Designing a minibinder for a PrcB family protein

The target is a protease complex subunit PrcB family protein from Actinomycetota: MLTLLIAGRLVYTQVWGMGSERPIDWQDVTHRMGTIEFTRRVQGVYHSRASFERLVEATMPGRAPKPPPHDWAHDQIVVIALGPRSSTGYSLRILSVVERRRGIYVDAREKTPSLGESVTARVTYVYRLLSMPGKAKPVYVKLQGR

The starting binder has 74 residues: GFALVELTDAQKETLLEGGVDDEANKKTMLALAAAASPEIVSTDPDDYFYYLLNDVDDGKTTPRLFVEDKADAQ

This is the structural model for those sequences.
């Protein structure tokens, strides 16, 4: 009796468990260049070196860090920037990056300092640069927290 | 149901300021989505996921709001 139920569940799961969600080969590439001092919030996807360099130069005129080599023929960069914060203790976590039928979905969350956490009072710039394959699909970003 | 809405720069800036978890922003995003798509039928903001992004291609920036029914995201 138990064996029959286990076998039935395995067959049922194999037939039924087909989802529309797929993993995507993404990387956090934030560390590959010097600090970008985003003075405003940014949530954007960039499909070319020229468009990405234009963002960084506009952000830091005359002092933009040089982007490293990146395969713009096959990959895109998603920028998620929170703008300036008044202390340390803020971070941006990438919870998931998945491909679905309608697009690539990025779930991210801002962490604010905990009560009692020791922080240094200085301007900080919290952001992530995510590299992922370029698809004929839009990219959607959900940023939670403040 | 779902909706994809091209935002003005002002709308995107306002929504980014409070974020997608802000209750006033959820009401605004749902209102924009309902105006753009007849598939948005529920008036409960908690029935939806909300996504914001600038899509930058060849120097053209398209600010977008995507609203998706939680039931449809399964």
């Amino acid at each position: 009796m138990l064996t029959l139920l286990i076998a039935g569940r395995l067959v049922y799961t194999q037939v039924w468990g087909m989802g529309s969600e797929r993993p995507i080969d993404w990387q956090d590439v934030t560390h590959r260049m010097g600090t970008i001092e985003f003075t405003r919030r940014v949530q954007g996807v960039y499909h070319s070196r020229a468009s990405f360099e234009r963002l960084v130069e506009a952000t830091m005129p005359g002092r933009a860090p040089k982007p490293p080599p990146h395969d713009w023929a096959h990959d895109q960069i998603v920028v998620i920037a929170l703008g300036p914060r008044s202390s340390t203790g803020y971070s941006l976590r990438i919870l998931s990056v998945v491909e679905r039928r309608r697009g690539i979905y990025v779930d991210a969350r801002e962490k604010t300092p905990s009560l009692g956490e020791s922080v240094t009072a200085r301007v900080t710039y919290v952001y992530r640069l995510l590299s992922m394959p370029g698809k004929a699909k839009p990219v959607y970003v959900k940023l939670q927290g403040r | 149901g779902f909706a994809l809405v091209e935002l003005t720069d002002a709308q995107k800036e306002t929504l980014l300021e409070g974020g997608v978890d802000d209750e006033a922003n959820k009401k605004t995003m749902l209102a924009l989505a309902a105006a753009a798509s007849p598939e948005i039928v529920s008036t409960d903001p908690d029935d939806y996921f909300y996504y914001l992004l600038n899509d930058v291609d060849d120097g053209k920036t398209t600010p977008r709001l995507f609203v998706e029914d939680k039931a449809d995201a399964q």

The site includes the target's strand segments V42 to Y46 and V139 to G145, with R102, Y105 and several loop residues. All structures and binding changes here are computational predictions, not measurements. Each trial alters the incumbent, the best binder so far. The starting design has no reliably predicted pose.

What does F to I at position 2, in the binder's first strand, do? The predicted effect is negative. An aromatic ring gives way to a branched aliphatic side chain, but neither version docks reliably, so no contact explains the result.

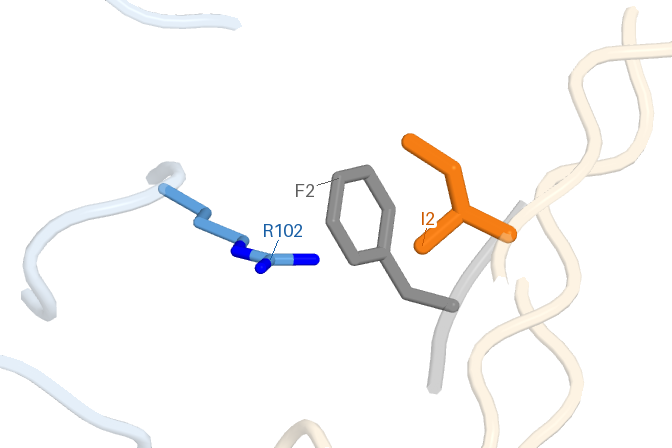
F to I at position 2 with target R102; close-ups show old side chains in gray, new ones in orange and target residues in blue. Here and below, any dashes link polar atoms that lie close in one sampled model; the text goes by what most predictions agree on, which may be fewer bonds.

What about V to E at position 56, G to Q at position 59 and E to W at position 68? The variant scores below the incumbent. These substitutions add charge to the second strand, restrict a loop and put a large ring on the third strand. The pose stays uncertain, and their effects cannot be separated.

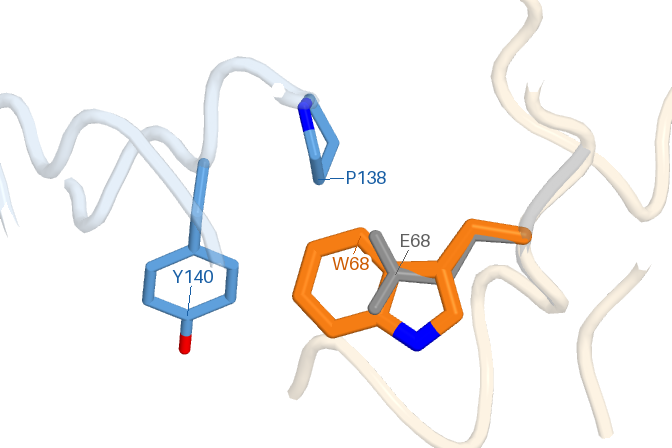
E to W at position 68 with target P138 and Y140, the old binder laid onto the new pose.

How does D to L at position 55 fare? It is computed to be unfavorable. The second strand trades a small acid for a hydrophobic side chain without finding a dependable placement.

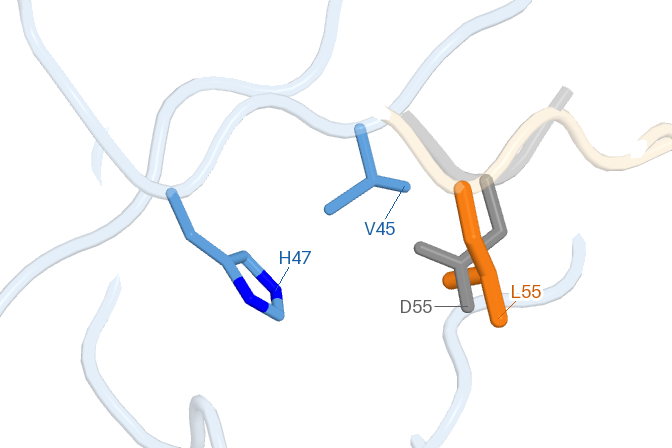
D to L at position 55 with target V45 and H47.

And Y to L at position 51, on the same strand? This design is expected to be a weaker binder. Leucine lacks tyrosine's ring and hydroxyl, though no trustworthy pose shows whether either touched the target.

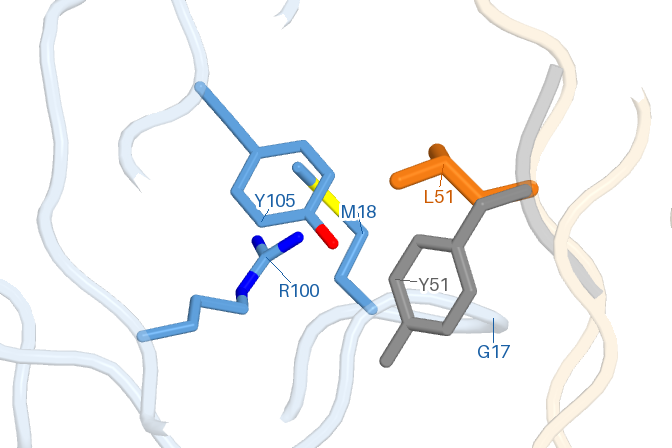
Y to L at position 51 with target G17, M18, R100 and Y105, the old binder laid onto the new pose.

What comes of pairing F to L at position 2 with N to K at position 54? The predicted effect is negative. The first strand loses a ring and the second gains a positive charge, while the binding mode remains unresolved.

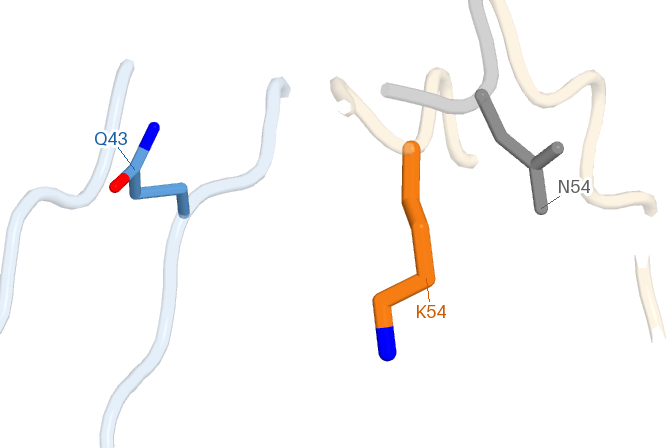
N to K at position 54 with target Q43, the old binder laid onto the new pose.

Does Y to E at position 50 help? It scores below the incumbent. Replacing this second-strand ring with an acid yields no credible complex to interpret.

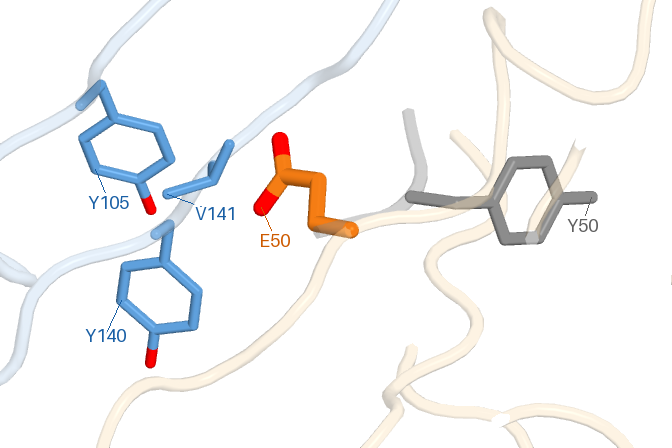
Y to E at position 50 with target Y105, Y140 and V141.

What happens with Y to I at position 51? The substitution is computed to be unfavorable. Isoleucine generally suits strands, yet it fails as leucine did, hinting that hydrophobicity alone is insufficient here. Docking is still uncertain.

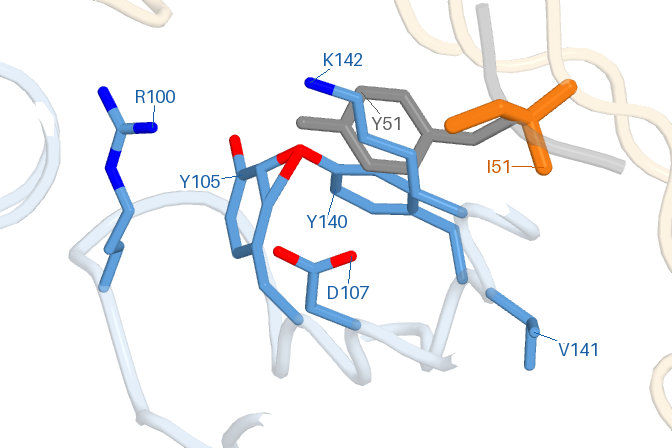
Y to I at position 51 with target R100, Y105, D107 and Y140 to K142.

What if Y to L at position 51 comes with F to K at position 66? The variant is expected to be a weaker binder. Neighboring strands each lose a ring, and no firm pose emerges. The leucine already fared poorly alone, so the lysine's share is unknown.

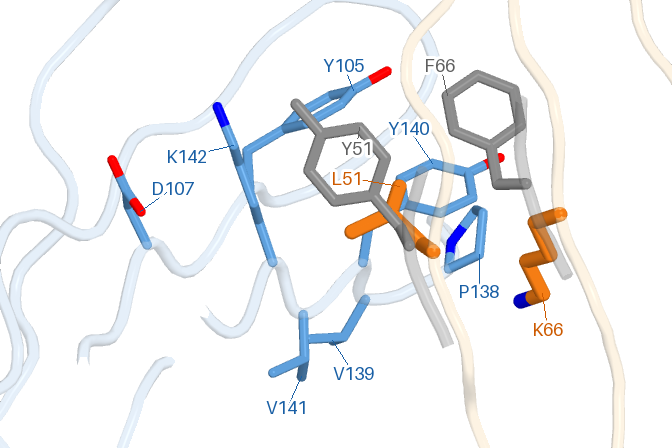
Y to L at position 51 and F to K at position 66 with target Y105, D107 and P138 to K142.

How does L to K at position 16, in the binder's first helix, turn out? The predicted effect is negative. A hydrophobic side chain becomes charged, with no reliable contacts to compare. The starting design remains the incumbent.

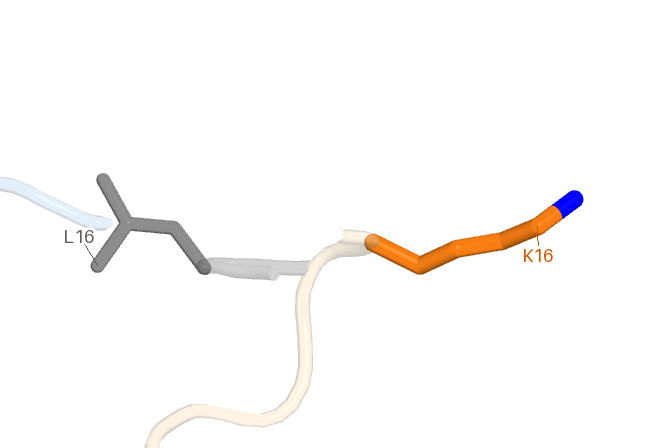
L to K at position 16, the old binder laid onto the new pose, with no target residue close enough to draw.

What follows from K to Y at position 12, F to E at position 49 and E to T at position 68? The variant scores far above the incumbent and replaces it. A well-defined pose appears. Binder Y12, in the first helix, hydrogen bonds to the backbone of target Q43, and binder E49, on the second strand, forms a salt bridge with target K142. Binder T68 makes no lasting contact. The charge pair plausibly helps position the strand, but no substitution can be credited separately.

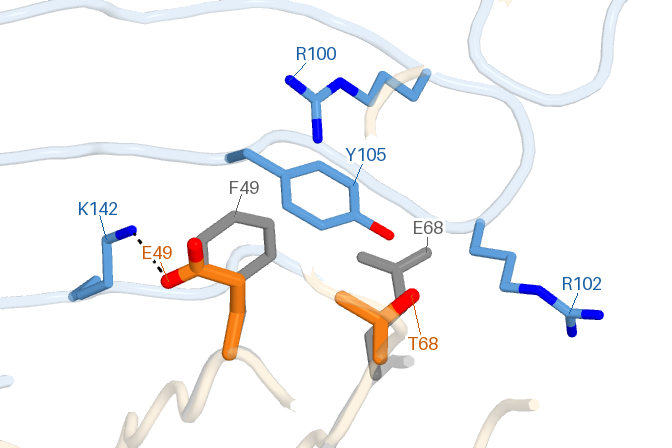
E to T at position 68 and F to E at position 49 with target R100, R102, Y105 and K142.

What does V to I at position 20, in a binder loop, achieve? The predicted effect is strongly positive, and the isoleucine is carried forward. Valine only grazes target K142 and L143, whereas isoleucine rests against both. Its extra carbon probably closes a gap beside the leucine and the nonpolar stem of the lysine.

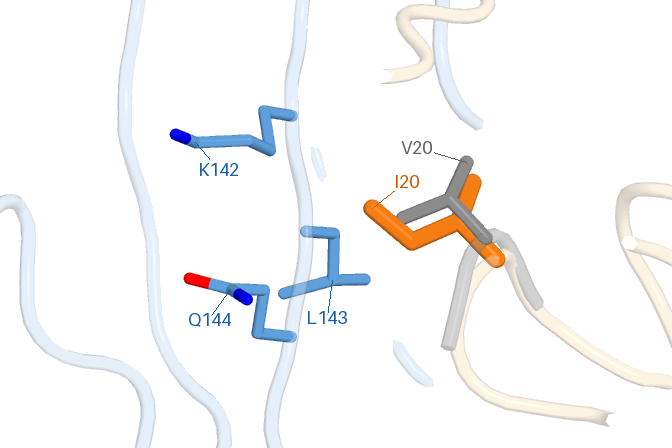
V to I at position 20 with target K142, L143 and Q144.

How does L to M at position 16 compare? It scores below the incumbent. Leucine lies against target R41 and Q43. Methionine keeps these contacts, reaches target V42 and adds a backbone hydrogen bond to R41, so the contacts do not explain the decline. Holding a more flexible side chain in place may carry a cost.

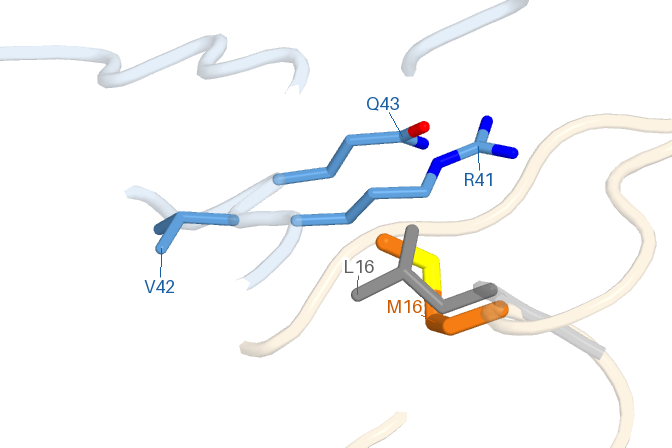
L to M at position 16 with target R41, V42 and Q43.

What about E to R at position 49 with D to E at position 55? This design is expected to be a much weaker binder. The salt bridge to target K142 gives way to neighboring positive charges, which probably repel. The longer acid at position 55 still touches target V45 but loses aspartate's hydrogen bond to target H47. Binder E17 also loses a backbone hydrogen bond with target R146, and binder D21 leaves target Q144. Either substitution could contribute.

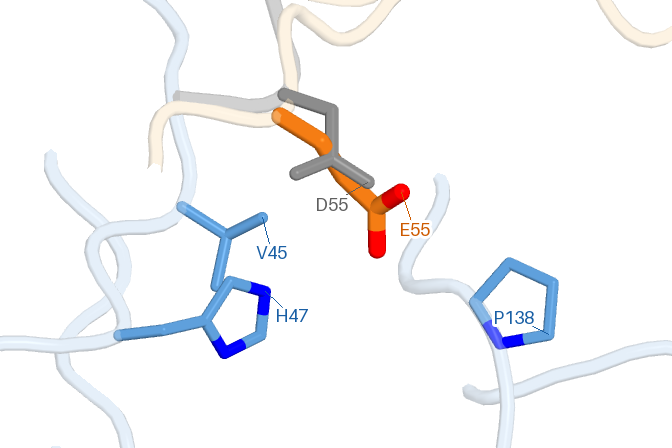
D to E at position 55 with target V45, H47 and P138.

What is the effect of D to H at position 55? It is computed to be highly unfavorable. Histidine retains the contact with target V45 and the hydrogen bond to target H47, and also packs against H47. However, binder L53 loses contact with target V141, and binder D57 with H47. The ring may disturb its neighbors, a reading consistent with the poor showing of the other larger residues tried here.

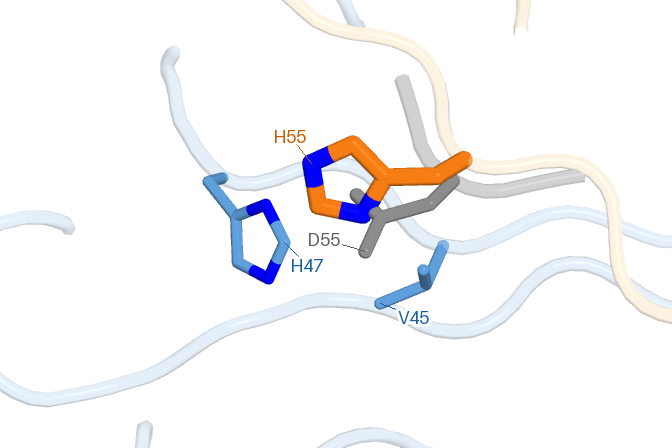
D to H at position 55 with target V45 and H47.

How does E to R at position 49 fare alongside Y to H at position 51? The variant scores far below the incumbent, and its pose becomes unreliable. In the incumbent, E49 pairs with target K142, while Y51 lies against target Y105, Y140, V141 and K142. Reversing the charge and making the ring smaller and more polar may undermine adjacent anchors together.

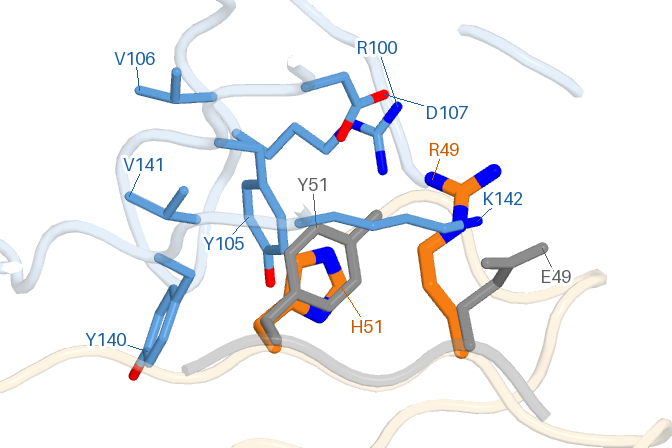
Y to H at position 51 and E to R at position 49 with target R100, Y105 to D107 and Y140 to K142.

What happens with L to A at position 53, on the second strand? The result is expected to be a stronger binder and becomes the incumbent. Leucine touches target G44, V45, V139 and V141, while alanine touches only V141. The contact of binder D55 with V45 also disappears, as does the backbone bond between binder E17 and target R146. Lost contacts cannot explain a gain, but perhaps leucine crowds this spot and a methyl group lets the strands sit more comfortably.

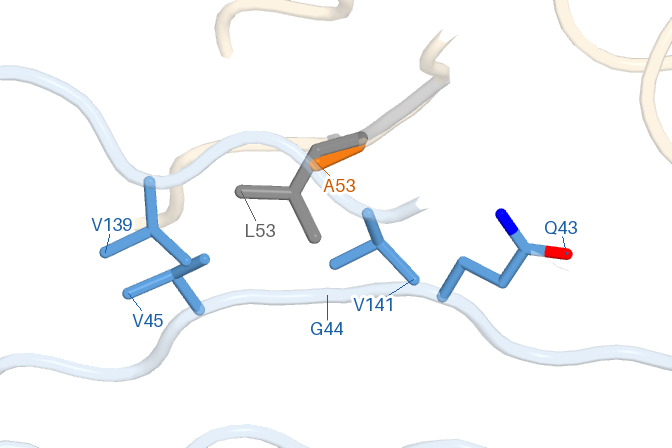
L to A at position 53 with target Q43, G44, V45, V139 and V141.

What do Y to F at position 12 and T to E at position 68 bring? The predicted effect is positive, and both are kept. Without the hydroxyl, binder F12 loses the hydrogen bond to target Q43 and only brushes it, and binder L4 loses contact with target Y140. Where threonine had no stable partner, the restored glutamate forms a salt bridge with target R102 and both packs against and hydrogen bonds to target Y105. That makes glutamate the likelier source of the gain, though it is not tested alone.

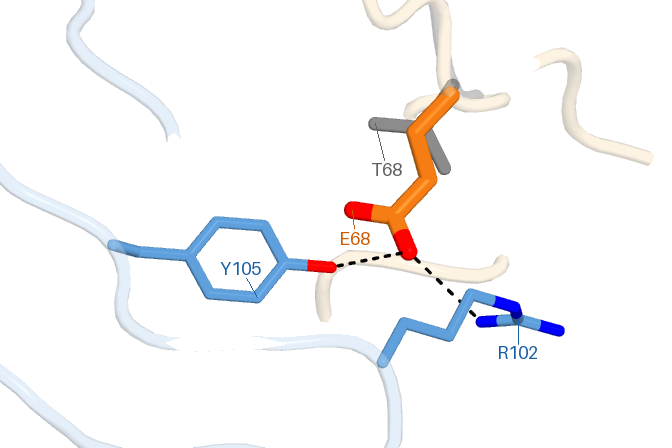
T to E at position 68 with target R102 and Y105.

What about I to T at position 20, F to L at position 66 and E to S at position 68? The combination is computed to be unfavorable. Threonine trades packing on target K142 and L143 for a hydrogen bond to the L143 backbone. Leucine keeps target Y105 and Y140 but misses R102, and serine loses glutamate's links to R102 and Y105. Binder D21 also leaves target Q144. New contacts, from binder L4 to target Y140 and binder Y51 to target D107, apparently do not compensate.

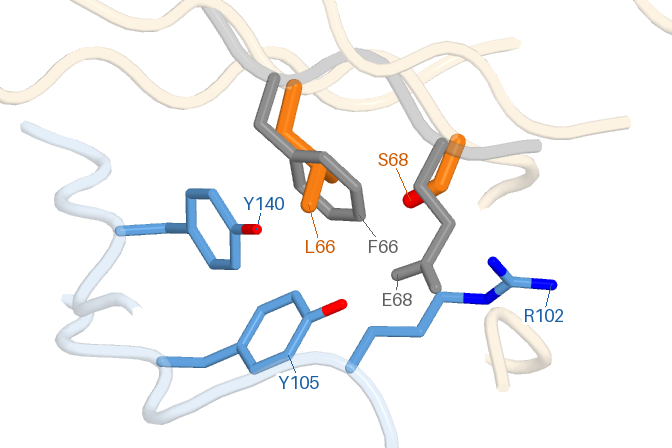
F to L at position 66 and E to S at position 68 with target R102, Y105 and Y140.

What results from Y to E at position 51, V to T at position 56 and E to W at position 68? The predicted effect is strongly negative, and no dependable pose remains. The substitutions remove the broadly packed tyrosine and the acid paired with target R102. They also add polarity where binder V56 packs on target Y46 and makes backbone hydrogen bonds with target V45 and H47. Threonine could keep those bonds, so the other changes seem likelier causes, but none is isolated.

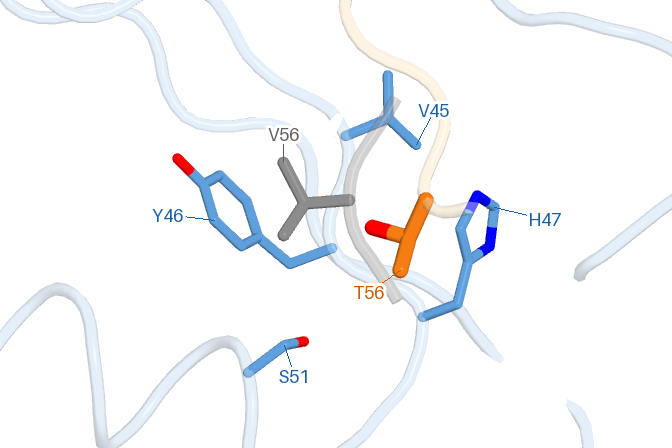
V to T at position 56 with target V45, Y46, H47 and S51, the variant laid onto the earlier design's pose.

The best design overall scores far above the start and has a confidently predicted interface. It differs by K to F at position 12, V to I at position 20, F to E at position 49 and L to A at position 53: GFALVELTDAQFETLLEGGIDDEANKKTMLALAAAASPEIVSTDPDDYEYYLANDVDDGKTTPRLFVEDKADAQ

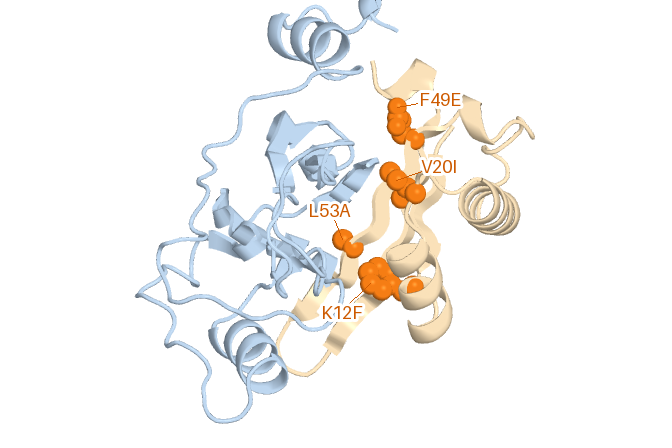
The final complex, with the target pale blue, the binder pale orange and side chains that differ from the start as orange spheres.

What does this target want from a binder? The predictions favor a strand whose backbone, at binder L52, N54 and V56, hydrogen bonds to target V141, Q43, V45 and H47. Along it they favor an acid at position 49 for target K142, tyrosine at 51 against target Y105 and Y140, small alanine at 53, and a short acid at 55 for H47.

Around that strand, they favor isoleucine at position 20 against target K142 and L143, leucine at 16 beside target R41 and Q43, and glutamate at 68 for target R102 and Y105. Binder F2 and F66 also rest on R102, and binder E13 pairs with target R40. Support for positions 49, 66 and 68 comes only from combined substitutions. The predictions argue against positive charge at 49, replacing the tyrosine at 51, bulk at 53 or 55, and assuming that extra contacts make a better design.